# Reading an Antibody Interface on an Integrase, One Mutation at a Time

A tyrosine stands out on this target: an aromatic ring with a polar hydroxyl, offered to an antibody by a mostly helical surface. What should a binder place around it, and around the charged residues nearby? The target is a site-specific integrase from Betaproteobacteria, one of the enzymes that cut and rejoin DNA.

Structures and outcomes here are all computed, plausible guesses from a prediction model, and nothing has been measured.

Target sequence: MTPLRQQMVDAMQVRGLAVRTQQTYVDALARMAKYYGRSPAQLDAAQIEAYMLHLSKDLRRSFSTINQVSSASRFLFRHVLD

Starting binder, VH then VL: VH: EVKLEESGGGLVQPGGSMKLSCAASGFNLSQTSIDWVRQSPEKGLEWVAEIKGKENNNAIHYAESVKGRFTVSRDDSKSSVYLQMNSLRAEDTGIYYCSGPAGYYWGQGTLVTVSA VL: QVVLTQSPGIMSASPGEKVTITCSASSSVSSMYWFQQKPGTSPKLWIYSTSNLVSGVPARFRGSGSGTSYSLTISRMEAEDAATYYCQQQYSYPRTFGGGTKLEIK

Modelled complex:
């Protein structure tokens, strides 16, 4: 488990997020990081937005799946990275 | 650091051939649909072709005006998409861009001039 | 194929004026994409899926519409908004662009 992943998990647990939500957020960020070959902490708003369009248009993922990326990203930058 | 960069344009005679390259970096090209779009003063922006990513079997679509003359391909090991243009005509003249996903990123374009 | 007709082809606006550019589709589409282009540069995605502003696009821009009728609105024209704007449908193949609207500053 990377230090960033541990910080993310710790922040979610302190805030009482459900275990399923924690796993969903971690998985969403990991897939986005793999798509760019970079830590989620190094991505900007444009890259996150382009990735959500990629999920929608290229991979035809559900609105729920795309929202998981948006929600996980907001949590990361608001509560883990400032 | 997402980057798309077109190359391979230049001057060519009618009936000639030319191959354009689109080099991609900073994202997973193999999963990503890439479009070729061209631009001329007379027609503005004109969609030319799209190659889909691996999850959609690399399916390819062409504009009617280029079907049978142009071929799109990808080489994911080189992070590149190609446009092979054959039987070129004056109306194929323009700046050629590669773009994706959904038009989010664009290269700088490469100029193709078809003139006798 | 879906033909997109933009109106007007060319327009001028003074600073502070409201600007509306329309895009009419020959048949119903699910959404509209808008691109901004300035001379000597590549097109930039400006509005995606009808109404979503691309990150960094000023809040004075708005996209709206459904079916066959779509628009891009600038609530208060600024000099940097002078550009050519293109609509695009990504609903069906072939993908198609509108003819463009050249927006000039007075």

Binder residues carry the prefix H: or L:, and residues without a prefix belong to the target. Numbering simply counts along each chain. The tyrosine is Y35. Near it lie H54 and a helical patch of A46, E49, A50 and L53, with K57, D58, R60 and R61 further along. Each variant is compared with the current lead, which at first is the starting binder.

## The heavy-chain tyrosine over the helical patch

Problem: H:Y104 sits in CDR-H3 and H:S33 in CDR-H1. What happens with Y to P at position H:104 and S to R at position H:33?

Solution: This variant is a far poorer predicted binder, so the starting design stays the lead. In the lead, H:Y104 packs on A46, E49, A50 and L53 and hydrogen-bonds to E49 and to the backbone of A46. H:S33 hydrogen-bonds to D58 through both its side chain and its backbone. The model finds no reliable placement for the variant, so its new contacts can't be read. Proline has neither ring nor hydroxyl, which may matter, but the two mutations are not separated.

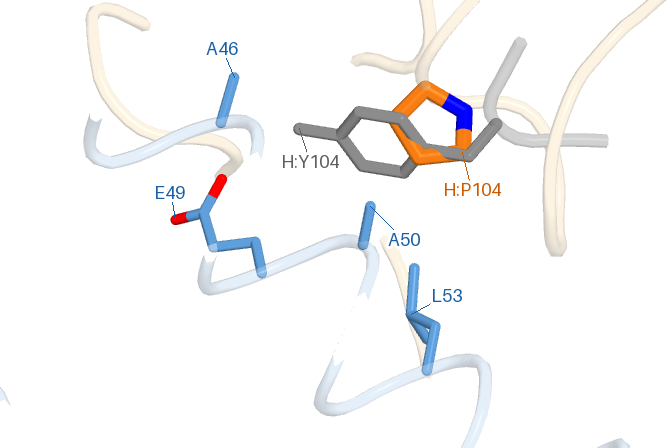
Close-up of Y to P at position H:104, old side chain gray and new one orange, with target residues A46, E49, A50 and L53 in blue. Each close-up shows one of several predicted models, with close polar atoms joined by dashes; only those that persist from model to model count as bonds in the text.

Problem: Suppose the same tyrosine becomes acidic, Y to D at position H:104, together with S to D at position L:55 in CDR-L2. Can a charge replace the ring?

Solution: The pair is predicted to destabilize the complex severely, and the lead is unchanged. H:Y104 has the contacts just described, while L:S55 uses its backbone to hydrogen-bond to E49. Again no dependable pose emerges. Both new side chains are negative and both positions neighbor the negative E49, so repulsion is a likely contributor, though neither mutation can be blamed alone.

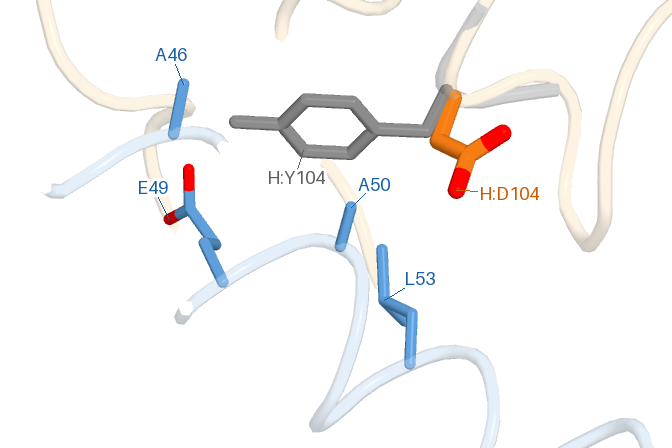
Close-up of Y to D at position H:104, laid onto the earlier design's pose, with target residues A46, E49, A50 and L53.

## The second heavy loop and the charged end

Problem: CDR-H2 faces K57, D58 and R60. Try K to R at position H:52 with N to D at position H:56. Does this rearranged charge suit the site?

Solution: Predicted binding is stronger, and this variant becomes the current lead. H:K52 had no steady target contact, whereas H:R52 hydrogen-bonds to the backbone of K57 and D58, despite lying close to the like-charged R60. H:N56 hydrogen-bonded to R60 and to the backbone of D58; H:D56 forms a salt bridge with R60 instead. Opposite charges at H:56 and R60 probably help, but the gain belongs to the pair.

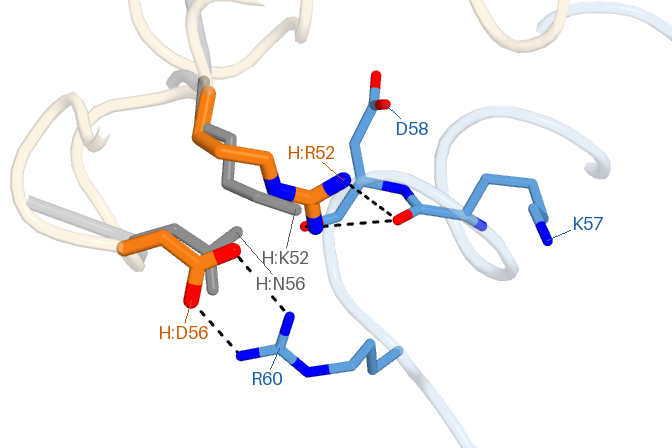
Close-up of K to R at position H:52 and N to D at position H:56, with target residues K57, D58 and R60.

## The tip of the third heavy loop

Problem: H:P101 is at the tip of CDR-H3, and L:S49 is in CDR-L2. What do P to D at position H:101 and S to Y at position L:49 do?

Solution: This is a much poorer predicted binder, and both mutations are dropped. H:P101 packs on H54 in the lead, while L:S49 has no steady contact to lose. The variant has no trustworthy pose. A charged side chain may be a poor replacement for a nonpolar one here, but the bulky L:Y49 could also be at fault.

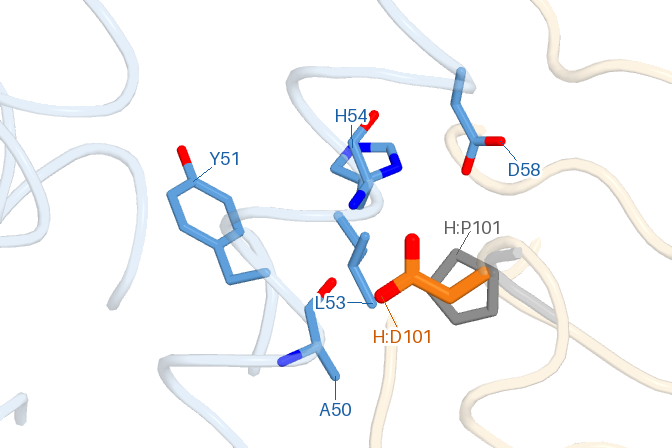
Close-up of P to D at position H:101, laid onto the earlier design's pose, with target residues A50, Y51, L53, H54 and D58.

## The first heavy loop around Y35

Problem: CDR-H1 lies beside the target's tyrosine. What if F to G at position H:27 removes a ring while Q to N at position H:31 shortens a polar side chain?

Solution: Predicted binding is far weaker, so the lead holds. H:F27 packs on Y35 and Y36; H:Q31 only grazes Y35, H54, D58 and L59. The variant's placement is too uncertain to compare. Losing the aromatic ring of H:F27 is the more obvious cost, though that remains an inference from a paired change.

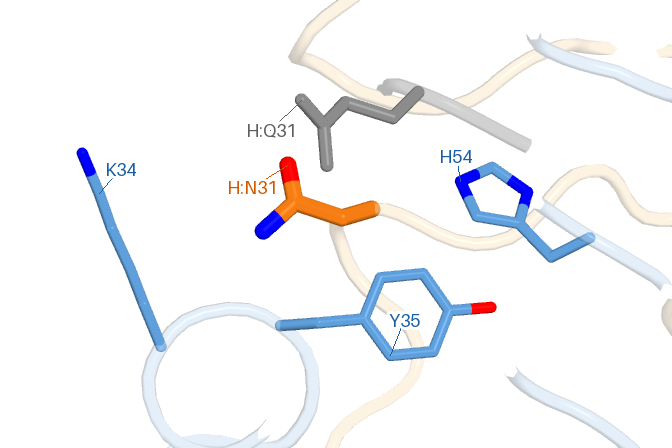
Close-up of Q to N at position H:31, with target residues K34, Y35 and H54.

Problem: Next door, combine T to S at position H:32 with S to R at position H:33. Is a small trim plus a large positive charge tolerated?

Solution: The complex is predicted to be strongly destabilized, and neither mutation is kept. H:T32 loses its hydrogen bond to Y35, and H:S33 loses both of its hydrogen bonds to D58. The binder settles in a different pose, where H:S32 has no steady contact and H:R33 makes only slight contact with Q13. The size of arginine may prevent the original fit, even though its charge is opposite to that of D58.

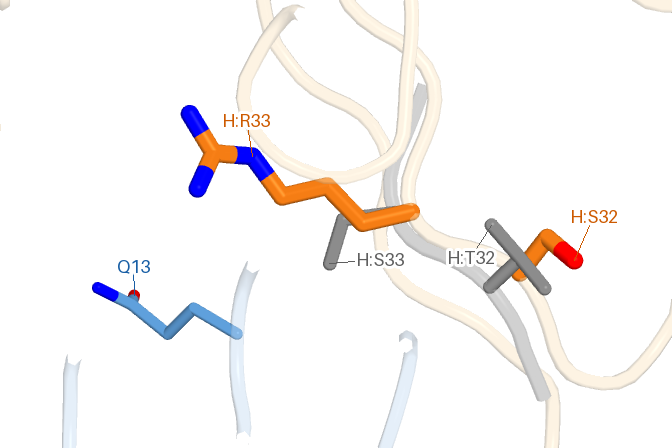
Close-up of T to S at position H:32 and S to R at position H:33, the old binder laid onto the new pose, with target residue Q13.

## Two charged edges

Problem: H:E55 is in CDR-H2, and L:Q90 is in CDR-L3. What follows from E to W at position H:55 and Q to D at position L:90?

Solution: Predicted binding is about the same, so the lead is retained. H:W55 keeps the packing on L59 but gives up the salt bridge that H:E55 makes with R61. L:Q90 packs on K57 and hydrogen-bonds to it through its backbone; L:D90 replaces these with a salt bridge to K57, and L:Y33 gains packing and a hydrogen bond there. One charge pair is lost and another gained, which may roughly balance.

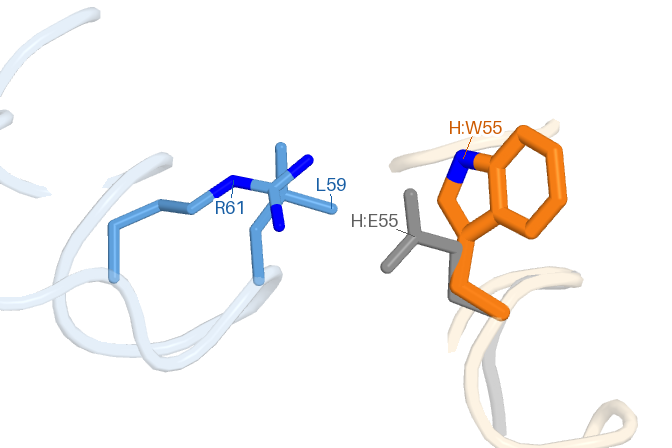
Close-up of E to W at position H:55, with target residues L59 and R61.

## Two tyrosines near E49

Problem: Return to Y to P at position H:104, now with Y to K at position L:48, a light-chain framework residue. Could a lysine near E49 compensate?

Solution: It doesn't appear to: this is a far poorer predicted binder, and the lead stands. H:Y104 and L:Y48 both hydrogen-bond to E49 and pack on E49 and L53. No reliable pose replaces that arrangement. Two aromatic surfaces disappear together, a plausible reason for the drop, but the pair can't show which loss matters more.

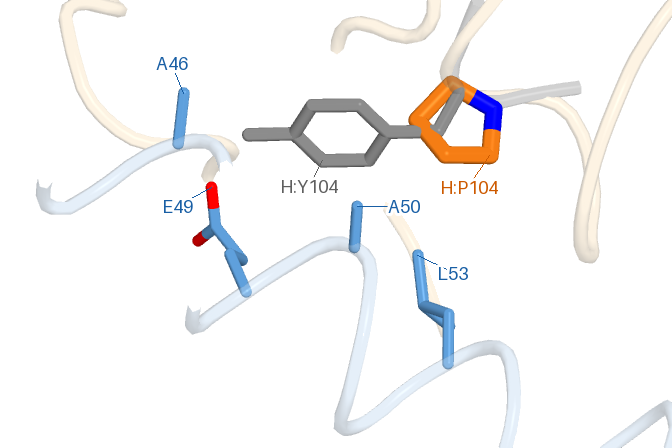
Close-up of Y to P at position H:104, laid onto the earlier design's pose, with target residues A46, E49, A50 and L53.

## Heavy loops one and two together

Problem: Now test Q to E at position H:31 and R to K at position H:52, the latter undoing one mutation in the lead. Is any positive charge enough at H:52?

Solution: The variant is a poorer predicted binder, and H:R52 stays. H:K52 remains near the like-charged R60 but lacks the hydrogen bonds that H:R52 makes to the backbone of K57 and D58. H:E31 has the same faint contacts as H:Q31. The lost hydrogen bonds offer a reasonable explanation, with some doubt because H:31 changed too.

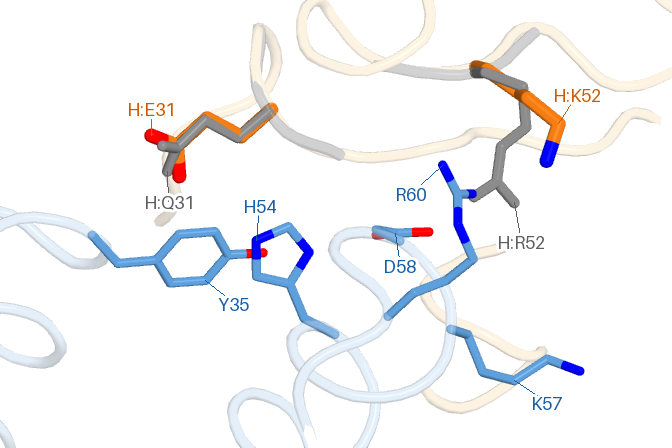
Close-up of Q to E at position H:31 and R to K at position H:52, with target residues Y35, H54, K57, D58 and R60.

Problem: What if the charge at H:52 is reversed, R to E, alongside T to N at position H:32?

Solution: Predicted binding is much weaker, and the lead is unchanged. The lead's H:R52 hydrogen-bonds to the backbone of K57 and D58, and H:T32 hydrogen-bonds to Y35. The variant can't be placed with confidence, so the contacts don't reveal which mutation does the harm.

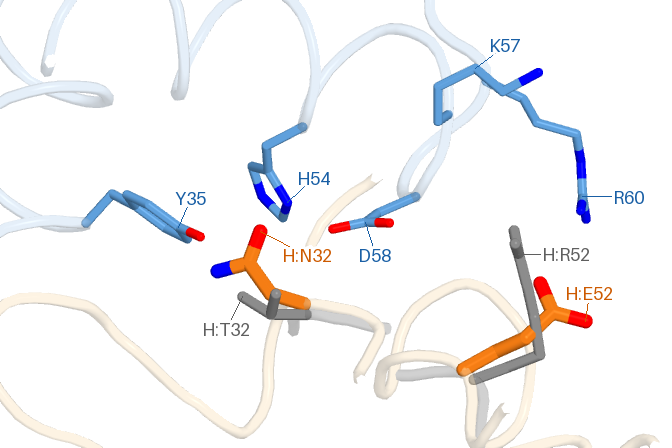
Close-up of R to E at position H:52 and T to N at position H:32, laid onto the earlier design's pose, with target residues Y35, H54, K57, D58 and R60.

## The third heavy loop revisited

Problem: Consider P to N at position H:101 with A to V at position H:102. Would new polar contacts at the loop tip pay off?

Solution: The pair is predicted to destabilize the complex greatly, so it is set aside. H:N101 swaps packing on H54 for hydrogen bonds to Y35 and the backbone of A50, and H:V102 still packs on L53 and K57. Elsewhere, H:Y104 loses its hydrogen bond to the backbone of A46, and L:Q90 loses its contacts with K57. These losses point the right way, but don't fully explain so large a fall.

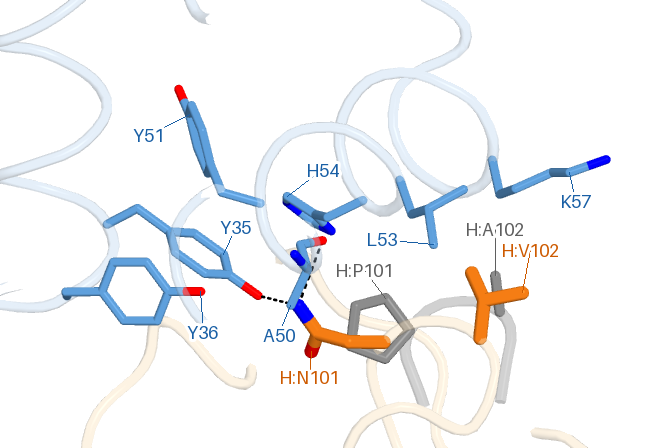
Close-up of P to N at position H:101 and A to V at position H:102, with target residues Y35, Y36, A50, Y51, L53, H54 and K57.

Problem: Try a long, positive side chain at the same tip, P to K at position H:101, with G to Q at position H:26 in CDR-H1. Does reach help?

Solution: This variant is a far poorer predicted binder and is not adopted. The lead packs H:P101 on H54, while H:G26 only brushes Y36. With no dependable pose, the cause stays open; a charged group in a nonpolar contact is one possibility.

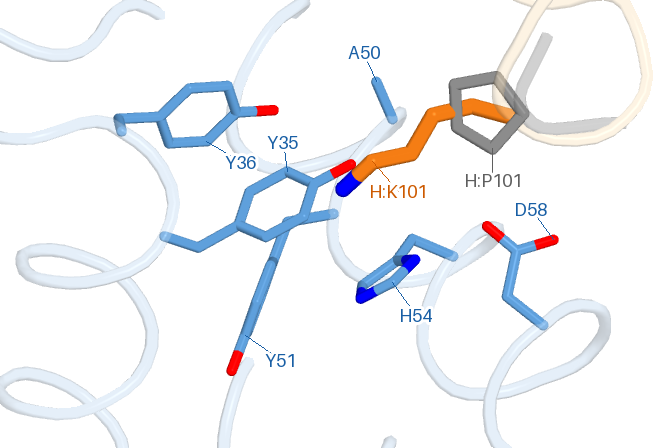
Close-up of P to K at position H:101, laid onto the earlier design's pose, with target residues Y35, Y36, A50, Y51, H54 and D58.

Problem: Keep the ring at H:104 but remove its hydroxyl, Y to F, and add A to V at position H:102. Is the ring sufficient?

Solution: Predicted binding is far weaker, and H:Y104 and H:A102 remain. Phenylalanine can't make the side-chain hydrogen bonds that tyrosine makes to E49 and the backbone of A46, a likely cost. H:A102 packs on L53 and K57, and its enlargement may contribute as well. The variant has no clear pose to settle the matter.

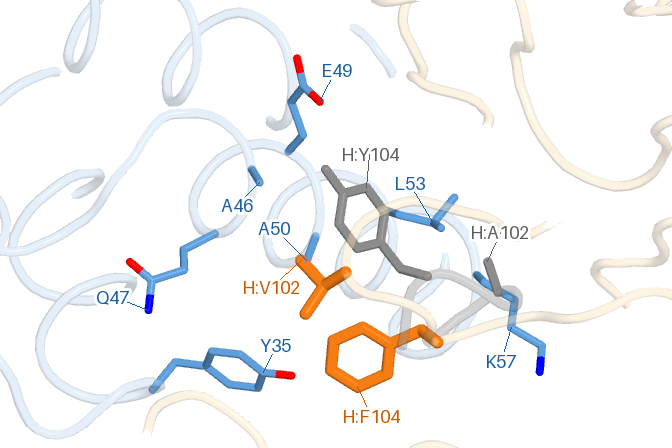
Close-up of Y to F at position H:104 and A to V at position H:102, with target residues Y35, A46, Q47, E49, A50, L53 and K57.

Problem: Next comes a larger nonpolar side chain at the tip, P to L at position H:101, with S to D at position L:31 in CDR-L1. How does the loop respond?

Solution: This is a better predicted binder, and it becomes the current lead. H:P101 packed on H54 alone; H:L101 packs on Y35, A50 and H54. L:31 has no steady contact before or after. Some contacts vanish: H:A102 with K57, and the hydrogen bonds from H:Y104 to the backbone of A46 and from L:Y48 to E49. The broader nonpolar packing may outweigh them, although L:D31 came along too.

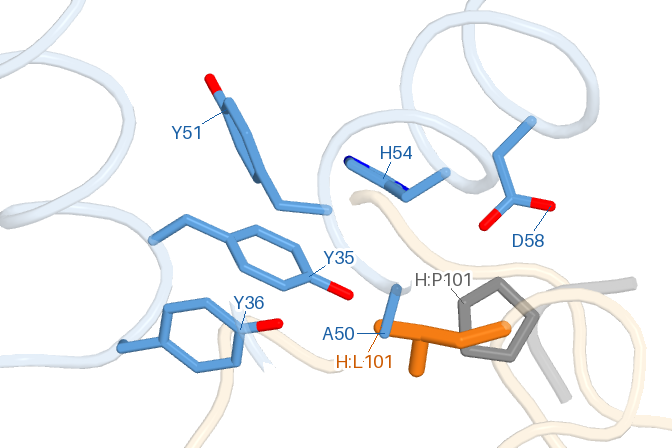
Close-up of P to L at position H:101, with target residues Y35, Y36, A50, Y51, H54 and D58.

## Loop tips beside Y35 and H54

Problem: From this lead, combine L to D at position H:101 with Q to P at position H:31. Can the site accept an acid where leucine now sits?

Solution: The variant is predicted to bind far more weakly, so H:L101 and H:Q31 stay. H:L101 packs on Y35, A50 and H54, while H:Q31 touches its surroundings only lightly. No reliable pose forms. Replacing a nonpolar side chain with a charged one is a plausible cause, but H:P31 isn't cleared by this test.

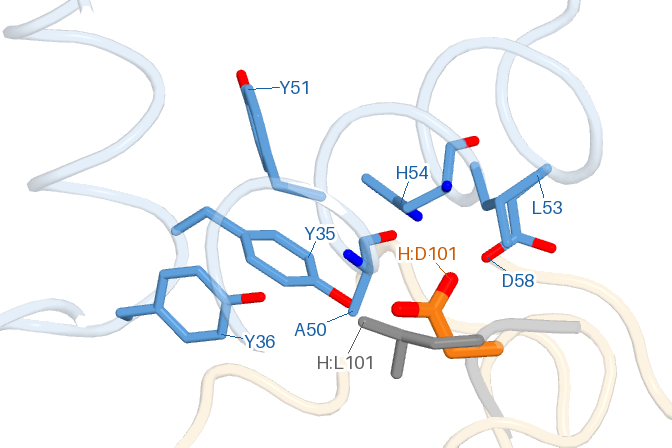
Close-up of L to D at position H:101, laid onto the earlier design's pose, with target residues Y35, Y36, A50, Y51, L53, H54 and D58.

Problem: Keep H:L101 and pair Q to P at position H:31 with S to N at position L:55. What does proline do in this setting?

Solution: Predicted binding is stronger, and this variant becomes the lead. H:P31 packs on Y35 and H54, where H:Q31 had only weak contact. L:N55 keeps the backbone hydrogen bond to E49 but loses the packing of L:S55 on A45. H:A102 and L:Y33 now pack on K57, and L:Y48 again hydrogen-bonds to E49. Nonpolar contact from H:P31 probably helps, without proving that it accounts for the whole gain.

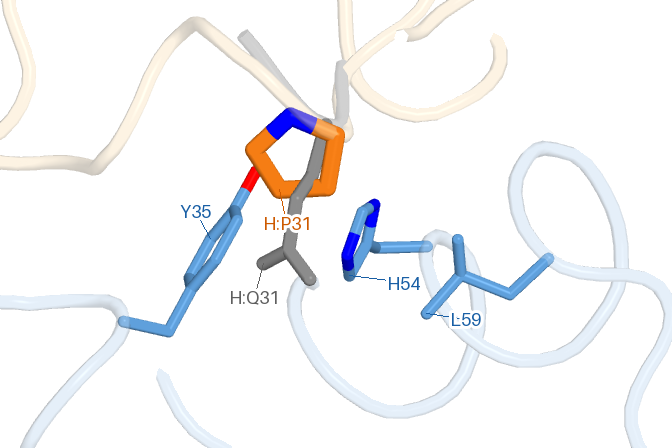
Close-up of Q to P at position H:31, with target residues Y35, H54 and L59.

## The finished interface

The last variant is the overall best, and is predicted to bind far better than the starting design. It carries H:P31, H:R52, H:D56, H:L101, L:D31 and L:N55.

Final binder, VH then VL: VH: EVKLEESGGGLVQPGGSMKLSCAASGFNLSPTSIDWVRQSPEKGLEWVAEIRGKEDNNAIHYAESVKGRFTVSRDDSKSSVYLQMNSLRAEDTGIYYCSGLAGYYWGQGTLVTVSA VL: QVVLTQSPGIMSASPGEKVTITCSASSSVSDMYWFQQKPGTSPKLWIYSTSNLVNGVPARFRGSGSGTSYSLTISRMEAEDAATYYCQQQYSYPRTFGGGTKLEIK

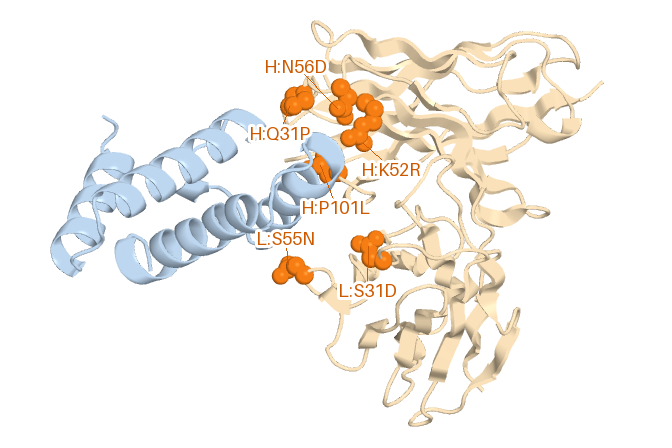
The whole final complex, target pale blue and binder pale orange, with side chains that differ from the start as orange spheres.

## What this target wants from a binder

Around Y35 and H54, the predictions favor nonpolar packing. H:101 is the clearest case: leucine appears in a gain, while aspartate, asparagine and lysine all appear in large losses, each with a partner mutation. H:P31 fits the same picture, but its result depends on its companion. H:F27 looks worth keeping for its ring, and H:T32 for its hydrogen bond to Y35.

Over A46, E49, A50 and L53, the predictions favor tyrosine at H:104. Proline, aspartate and phenylalanine all accompany large losses, consistent with a need for both ring and hydroxyl. L:Y48 supports the same patch, and H:A102 is best left small on present evidence.

At the charged end, they favor arginine at H:52, aspartate at H:56 to pair with R60, and a small serine at H:33 beside D58. H:55 and L:90 seem more flexible, though they were changed only together and opposing effects could hide there. Avoid putting charge at the H:101 tip, acid beside E49, or bulk at H:33. Because every variant combines two mutations, these are preferences to test singly, not settled rules.